Mutations in a minibinder against a Planococcus thioredoxin

The target was a thiol-disulfide isomerase/thioredoxin from Planococcus, possibly a single domain of the protein.

Target sequence: MKSKGVVFVQQLATMDEVKLFEASPDLNFLYVLTTGCGVCHALLPQIEEVFAEYPNIQTRQVNAADISELAGHLSIFTAPVLILFSDGKEILREARFVHIDEFDQKIAKIYKGFYS

Starting binder, 94 residues: HLSEEERRLFREFRRLARNLPPEMRRFIERMVRIILESRSEDEMFRAMHEAARDFYRRYEGSGLRRALPRFFIENNDFWDDLIDFFLELARRRR

The predicted pose of the binder on its target:
């Protein structure tokens, strides 16, 4: 039986997969990138390091170029977009220029409040 | 004074805006105003997100709902340079 783990390299490929992930119970984090986005690729390892500290948060990525309805569904105008969902509700969003230490602090506060 | 790179970005912005569908041009002009008027990065991105949400809701069922994200994807480097440029310009004028 597979144990739970962070699978950040696992990409969602369809709009249905995205909607099911958003609606999953507990805390779910979505990293939205686009084809050709250098900032997205440079930031991703740093985001992976942040979420290594929060193993109960499920993480996925999605390429907005692969799913034509995604931008309308999530109101996307740039990349990367970092979205945290709690029981289907968006509770944190960061876009483009993410300050990693501040982001980590926000995640830590939410995680503590959710799982304490 | 604007650098040569900043002048190039202004020329490219004007050229791209002129050639867009009017609805997309108005959206991009709204984004530029948000960038110039916002007092913090958080305020700016929250307002930009709201503007994007308004656009996608208004043009649900239209080809514009897909055309806008395609524009951002195809012009990713330019769009990012434009945001950075307007952020720097706003910082210098405060």
């Amino acid at each position: 039986m597979k144990s739970k783990g962070v699978v950040f390299v696992q990409q969602l490929a369809t709009m249905d997969e995205v909607k099911l992930f958003e609606a999953s119970p507990d805390l779910n984090f979505l990293y939205v990138l686009t084809t050709g986005c250098g900032v997205c690729h440079a930031l991703l390892p740093q985001i992976e390091e942040v979420f290594a500290e929060y193993p109960n948060i499920q993480t996925r990525q999605v390429n907005a170029a692969d799913i034509s309805e995604l931008a309308g569904h999530l109101s996307i105008f740039t990349a990367p977009v970092l979205i945290l969902f709690s029981d289907g509700k968006e509770i944190l969003r960061e876009a483009r220029f993410v300050h990693i230490d501040e982001f980590d602090q926000k995640i830590a506060k939410i995680y503590k409040g959710f799982y304490s | 004074h604007l650098s040569e790179e900043e002048r190039r970005l202004f020329r490219e912005f004007r050229r791209l805006a002129r050639n867009l569908p009017p609805e997309m041009r108005r959206f991009i002009e709204r984004m530029v105003r948000i960038i110039l008027e916002s007092r913090s990065e958080d305020e700016m991105f929250r307002a930009m997100h709201e503007a994007a949400r308004d656009f996608y809701r208004r043009y649900e069922g239209s080809g514009l709902r897909r055309a806008l994200p395609r524009f951002f994807i195809e012009n990713n480097d330019f769009w990012d340079d434009l945001i950075d440029f307007f952020l720097e310009l706003a910082r210098r004028r405060r």

The site comprised a helical stretch of the target from Ala64 to Leu74, the following loop from Ser75 to Ala79, a strand and loop from Glu90 to His99, and residues around Cys37. The binder faced it mainly with its third and fourth helices. All structures and binding effects were computed, and none was measured. Each candidate was made from, and compared with, the best design so far.

1. The first candidate carried M48F+Y56W+F72V+D84E. Binder Met48 and Phe72 had packed on target Phe77, and Asp84 on target Phe97. Tyr56 had lain against target Ala71, Gly72 and Ser75, hydrogen bonding to the Ile76 backbone. The set was predicted to be very harmful. No reliable complex emerged, so no individual mutation could be blamed.

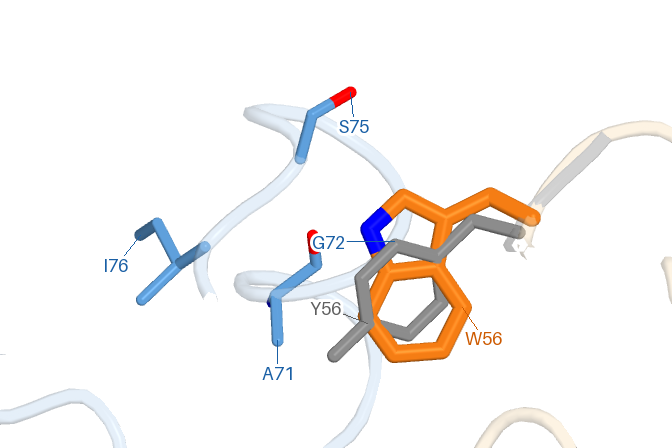
Y56W overlaid on the earlier pose near target Ala71, Gly72, Ser75 and Ile76, with the old side chain gray, the new one orange and target residues blue. Each close-up shows one of several predicted models, with close polar atoms joined by dashes; the text follows the consensus of the predictions, so the two can differ.

2. Y56W+R66F+F72S+I83Q again changed binder Tyr56 and Phe72. It also replaced Arg66, which touched target Ser68 and formed a salt bridge with Glu69, and Ile83, which grazed target Phe97. The calculation strongly disfavored it, and its placement was uncertain. Serine at 72 may have removed needed nonpolar surface.

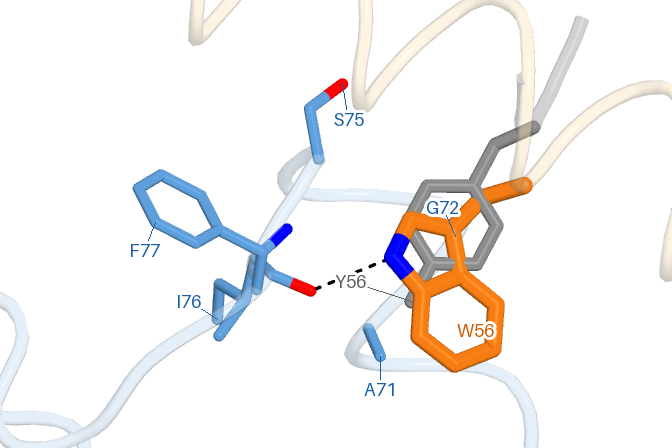
Y56W beside target Ala71, Gly72, Ser75, Ile76 and Phe77.

3. M48E+Y56R+F72Y+L87F altered two binder contacts with target Phe77, the Tyr56 hydrogen bond, and Leu87 at the edge of target Phe97. It was far inferior by the score, with no dependable binding mode. Placing charges at two uncharged packing positions was a plausible cause.

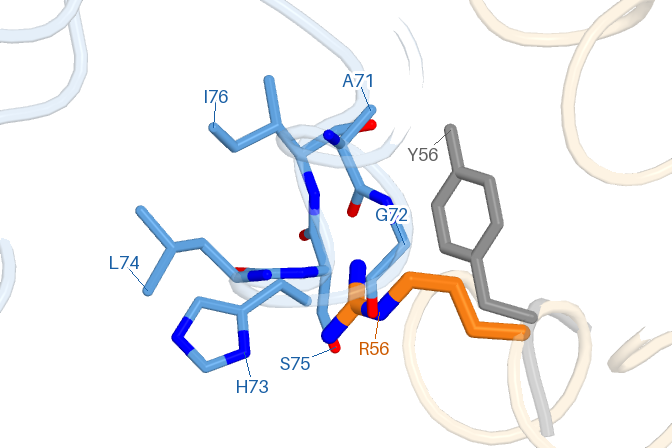
Y56R overlaid on the earlier pose near target Ala71 through Ile76.

4. In M31F+E41T+R53S+I73L, binder Met31 had touched target Phe77, Glu41 had hydrogen bonded to His99, Arg53 had brushed Ser75, and Ile73 had rested on Thr34 and Ala65. The candidate was predicted to weaken binding. Phe31 kept its contact and Ser53 hydrogen bonded to target Ser75, but Leu73 shifted to target Thr78. The His99 bond and binder Ala52's contact with target Phe77 disappeared, perhaps outweighing the gain.

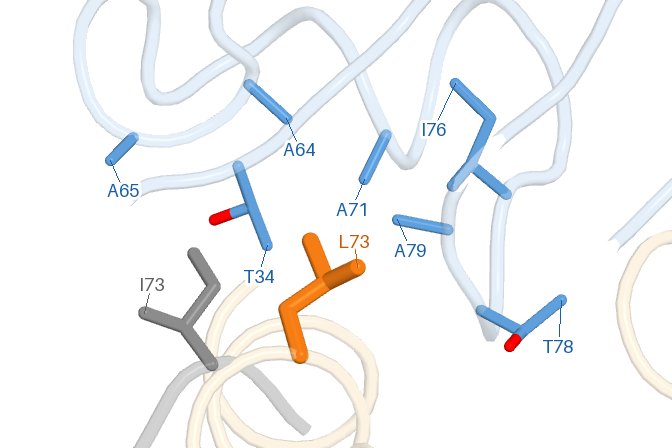
I73L near target Thr34, Ala64, Ala65 and Thr78.

5. H49Y replaced a third-helix histidine that packed against and hydrogen bonded to target Arg93. The mutation was predicted to be beneficial and was carried forward. Tyr49 lost the hydrogen bond but touched both Arg93 and Ser75 of the target, while binder Phe72 gained target Ile76. The larger ring probably covered this patch better.

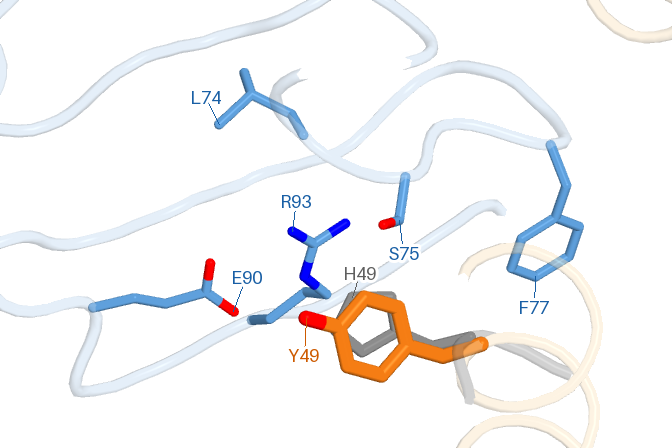
H49Y among target Ser75, Phe77, Glu90 and Arg93.

6. E41Q+F72N+I73H+W79V affected binder Glu41's bond to target His99, Phe72's packing on Ile76, Phe77 and Thr78, Ile73's contact with Ala65, and Trp79's bond to the Phe77 backbone. It was predicted to be highly deleterious, and no convincing complex formed. Polar residues at 72 and 73 may have suited this surface poorly, and valine's side chain cannot donate a hydrogen bond.

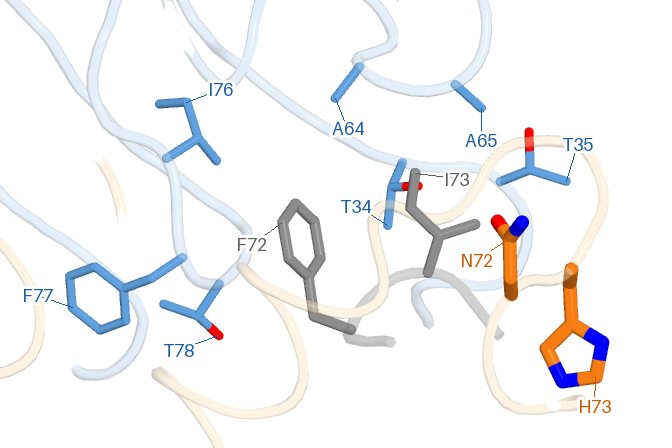
F72N and I73H overlaid on the earlier pose near target Thr34, Ala65, Ile76, Phe77 and Thr78.

7. F45E+R65I+F72Y+I83E changed binder Phe72 along with Phe45, which covered target Phe77, Ala95, Arg96 and Phe97. Binder Arg65 had hydrogen bonded to the target Gly72 backbone, and Ile83 had packed on target Phe97. The candidate was far inferior by the score and could not be placed reliably. Two carboxylates beside aromatic rings were probably costly.

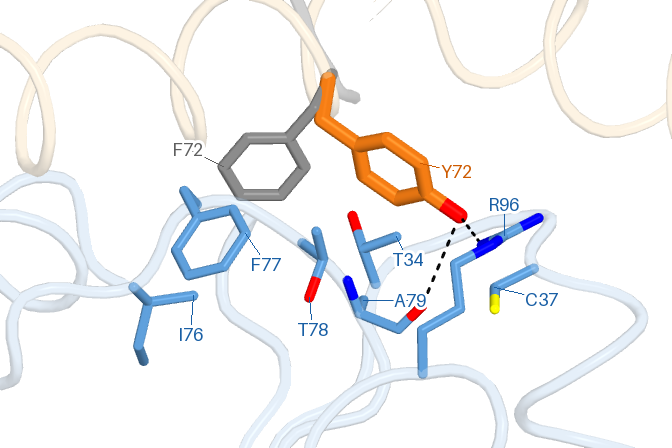
F72Y near target Ile76, Phe77, Thr78 and Ala79.

8. L68R changed a fourth-helix leucine that only grazed target Ile76 and Phe77. This single mutation was predicted to weaken binding greatly, leaving no credible pose. Such light contacts did not explain the loss; the leucine may have supported the binder's own core.

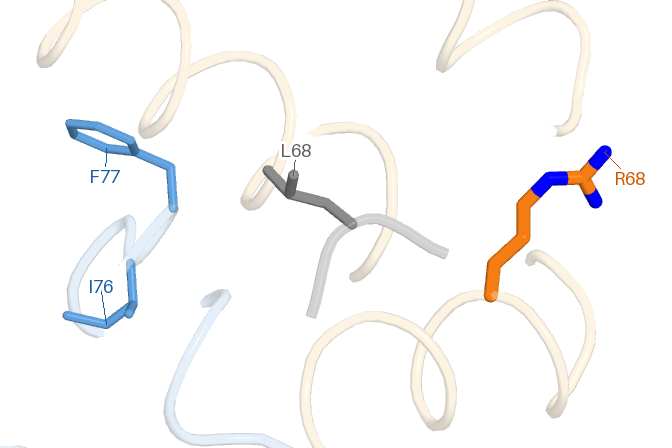
L68R overlaid on the earlier pose beside target Ile76 and Phe77.

9. R26E+F45M+P69G+F72L replaced binder Arg26, which had no lasting target contact, Pro69, which touched target Ala71, and the two phenylalanines on target Phe77. The calculation favored the set, which became the best design so far. Met45 retained target Phe77, Ala95 and Phe97, Leu72 retained Phe77, and Gly69 hardly reached Ala71. Binder Glu41, Arg66 and Ile73 picked up target Phe97, Ser68 and Ala64, respectively. Smaller side chains may have let the helices settle, although no mutation was isolated.

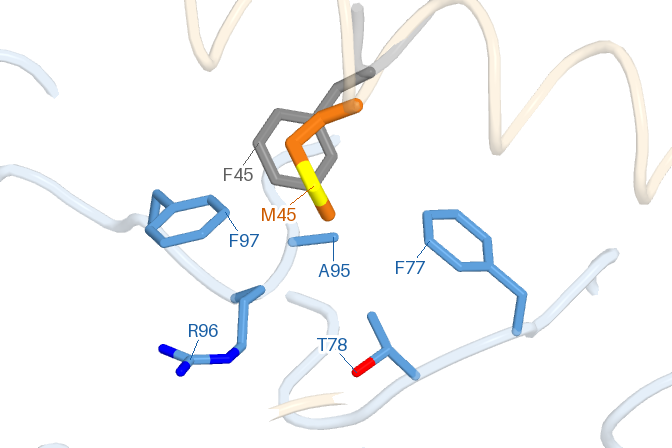
F45M near target Phe77, Ala95, Arg96 and Phe97.

10. A52T enlarged a binder alanine lying against target Phe77. It was predicted to be harmful. Thr52 touched both Ser75 and Phe77 of the target, but binder Arg53 lost its packing on Ser75. The branched residue may have crowded the site, and threonine also suits helices less well than alanine.

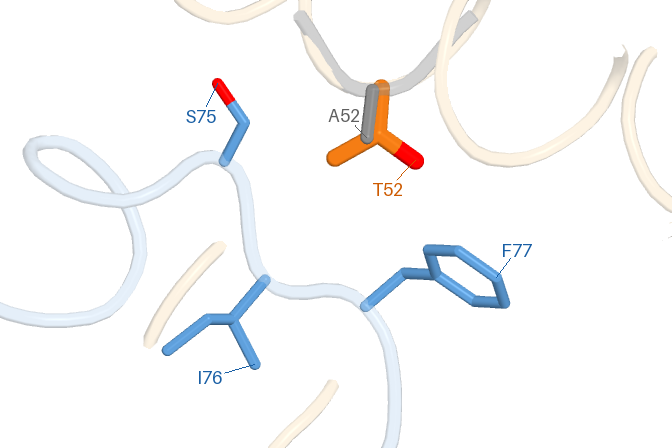
A52T beside target Ser75, Ile76 and Phe77.

11. R65Y+R66Y+L72F+D77E lay entirely in the fourth helix. Binder Arg65 had contacted target Gly72, Arg66 had touched Ser68, Leu72 had packed on Phe77, and Asp77 had skimmed Gly36. The candidate was superior by the score and was kept. Tyr65 lay on target Gly72 and hydrogen bonded to the His73 backbone, while Tyr66 covered Ser68 and Glu69. The restored Phe72 stayed on target Phe77, and Glu77 remained peripheral. Flat rings against the target helix may have offset the loss of binder Arg53's packing on Ser75 and Asn76's bond to the Ala79 backbone.

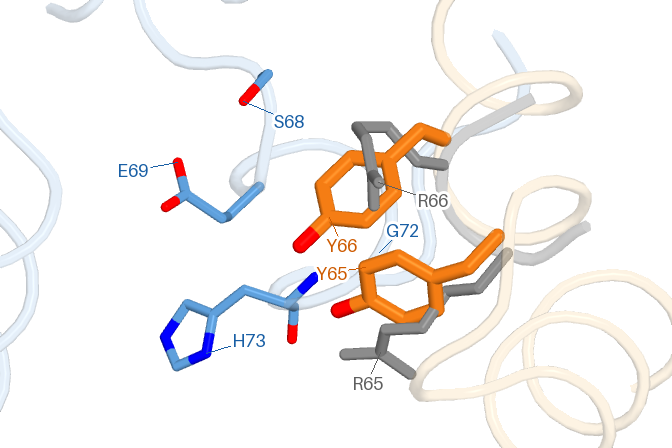
R65Y and R66Y against target Ser68, Glu69, Gly72 and His73.

12. E5K reversed a charge in the binder's first helix, away from the interface. It was predicted to be neutral and was not retained. Lys5 likewise made no lasting target contact, which probably explained the indifference.

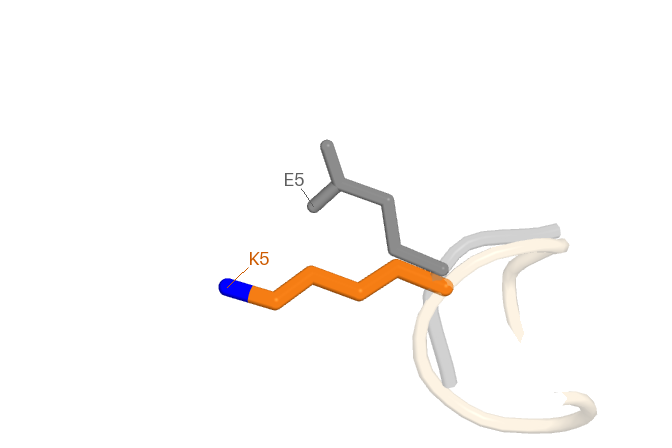
E5K, with no target residue near enough to draw.

13. A47R+Y66E+E77D+W79F changed the noncontacting binder Ala47, the peripheral Glu77, Tyr66 on target Ser68 and Glu69, and Trp79 at the target Phe77 backbone. It was strongly disfavored by the calculation. Glu66 sat near target Glu69, suggesting repulsion, and Phe79 lost the hydrogen bond. Binder Asp80 also lost its backbone bond to target Arg96, and Ile83 moved from Arg96 to Phe97.

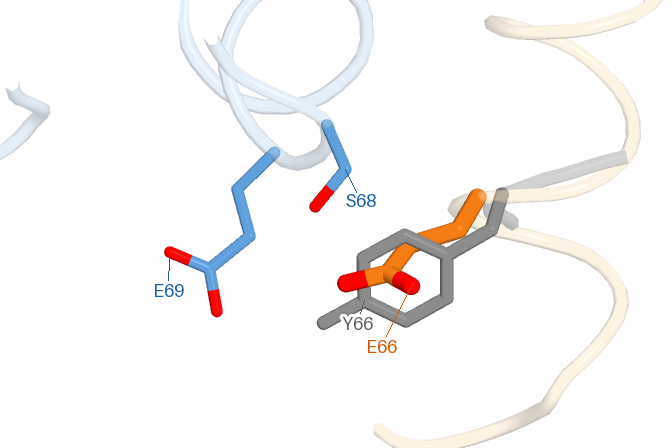
Y66E beside target Ser68 and Glu69.

14. V32F+Y49R+Y66R+E77D replaced the noncontacting binder Val32, Glu77 near target Gly36 and Gly38, Tyr49 on Ser75 and Arg93, and Tyr66 on Ser68 and Glu69. Binding was predicted to weaken sharply. Arg66 kept its contacts, and Arg49 formed a salt bridge with target Glu90 but approached the like-charged Arg93. Hydrogen bonds from binder Trp79 and Asp80 were lost, so new contacts apparently did not compensate.

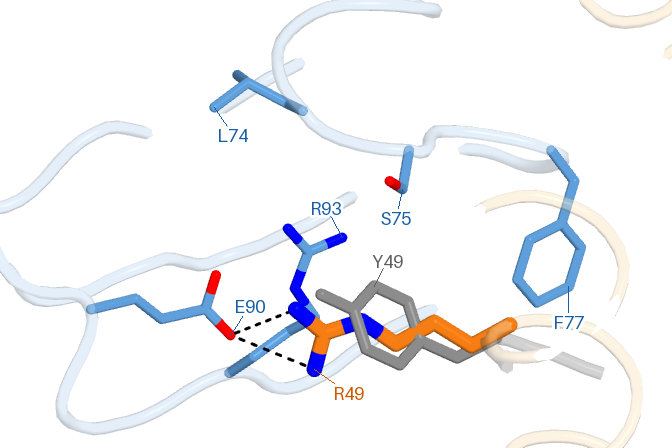
Y49R among target Ser75, Phe77, Glu90 and Arg93.

15. Y49F removed the hydroxyl from the binder ring lying on target Ser75 and Arg93. It was predicted to be harmless but no improvement, and Tyr49 stayed. Phe49 made the same contacts, suggesting that the ring mattered more than its hydroxyl.

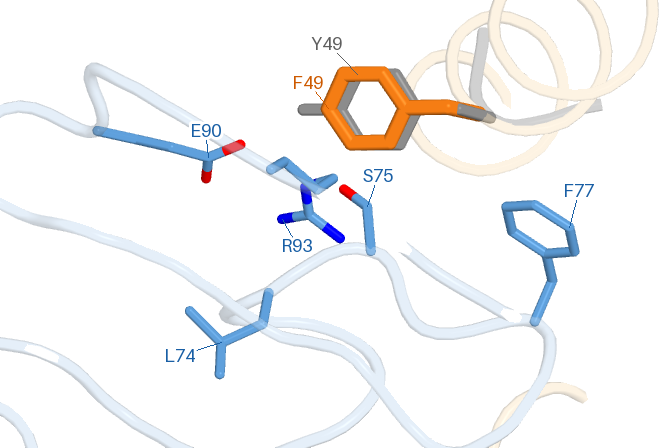
Y49F near target Ser75, Phe77, Glu90 and Arg93.

16. In R53Q+Y65S+F72D+N76Y, binder Arg53 had brushed target Ser75, Tyr65 had contacted Gly72 and His73, Phe72 had packed on Phe77, and Asn76 had touched Thr34. The set was predicted to be severely deleterious and gave no trustworthy pose. Losing two rings and putting a charge beside target Phe77 were likely contributors.

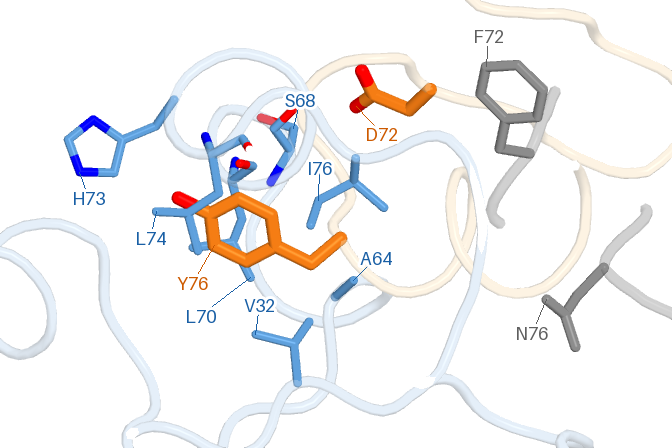
N76Y and F72D overlaid on the earlier pose near target Ala64, Ser68, Leu74 and Ile76.

17. A47R+A67R+F72Y+D80A changed two noncontacting binder alanines, Phe72 on target Phe77, and Asp80, which held target Arg96 through a salt bridge and a backbone hydrogen bond. It was far inferior by the score. Tyr72 nevertheless packed along target Ile76 to Ala79 and hydrogen bonded to the Thr78 and Ala79 backbone. Ala80 scarcely reached Arg96, and binder Ile83 lost it too. Releasing this arginine may have dominated, although the added arginines could also have disturbed the binder.

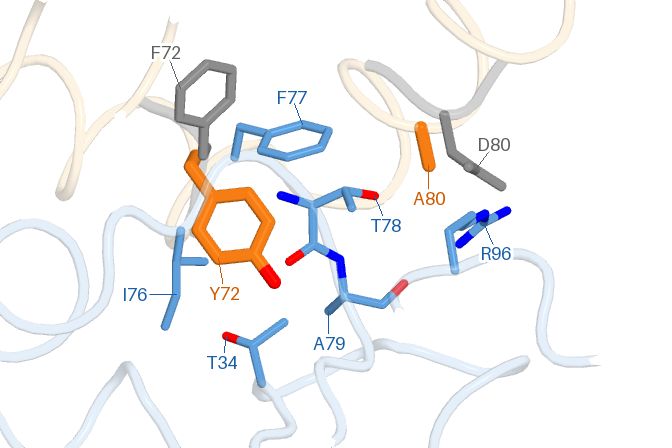
F72Y and D80A near target Ile76 through Ala79 and Arg96.

18. E41M+Y49E+Y66D+E77R altered binder Glu41 on target Phe97, the peripheral Glu77, Tyr49 on Ser75 and Arg93, and Tyr66 on Ser68 and Glu69. The prediction was very harmful. Met41 kept its contact, while Glu49 paired with target Arg93 but lay near Glu90. Asp66 and Arg77 made no lasting contact, and binder Asp80 lost its backbone bond. With opposite target charges nearby, either charge at 49 probably met some repulsion.

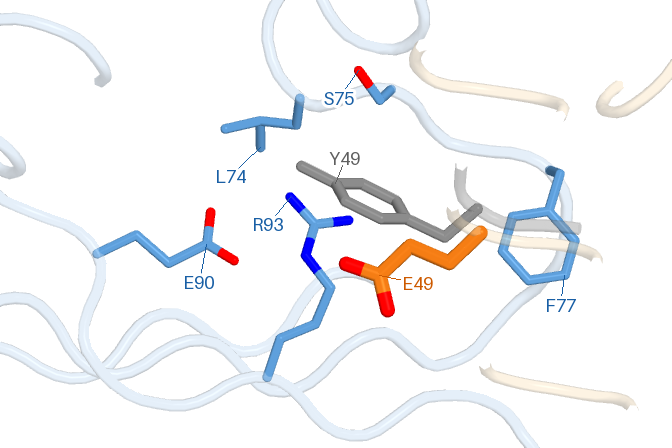
Y49E among target Ser75, Phe77, Glu90 and Arg93.

19. Y49L+R53T+Y56F+Y66E replaced binder Arg53 near target Ser75 and the tyrosines contacting target Arg93, the Ile76 backbone and Glu69. The calculation heavily disfavored it. Leu49 exchanged target Ser75 for Phe77, and Glu66 made only faint contact. Phe56, lacking the hydroxyl, lost its hydrogen bond and shifted to target Gly72 and His73. Binder Asp80's backbone bond and Ile83's contact with target Arg96 also vanished, suggesting a broadly loosened interface.

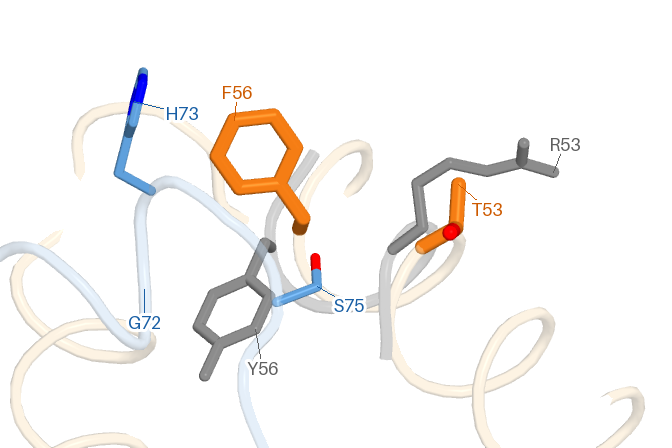
Y56F and R53T near target Gly72, His73 and Ser75, with the old binder overlaid on the new pose.

The best design overall was candidate 11, which differed from the start by R26E+F45M+H49Y+R65Y+R66Y+P69G+D77E. It was far superior to the start by the score, and its interface was predicted with confidence.

Final sequence: HLSEEERRLFREFRRLARNLPPEMREFIERMVRIILESRSEDEMMRAMYEAARDFYRRYEGSGLYYALGRFFIENNEFWDDLIDFFLELARRRR

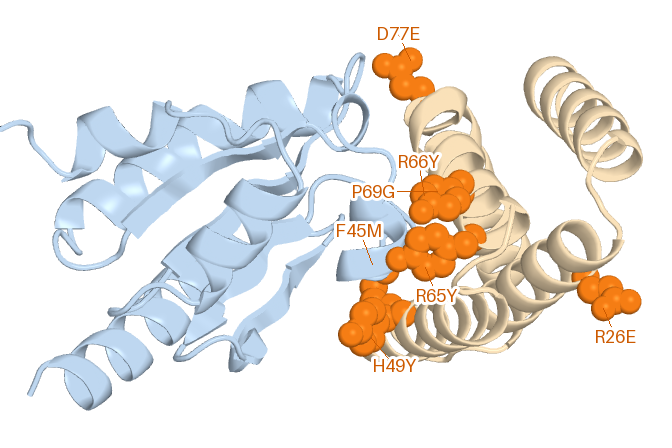
The final complex, with the target pale blue, the binder pale orange and side chains that differ from the start as orange spheres.

The predictions favored a nonpolar cluster around target Phe77, built from binder Met31, Met45, Met48, a small Ala52, and Phe or Leu at 72, with Leu68 preserved nearby. They favored an uncharged aromatic ring at binder position 49, against target Ser75 and Arg93. Evidence from combined mutations also supported tyrosines at 56, 65 and 66 along the target helix, backbone hydrogen bonds from Tyr56, Tyr65 and Trp79, and Asp80 paired with target Arg96, which binder Asp84 also engaged. Arg68 and Thr52 were disfavored individually. Charges at 49, acids at 66 and polar residues at 72 appeared only in disfavored combinations, and even added salt bridges or hydrogen bonds did not rescue candidates that lost established contacts.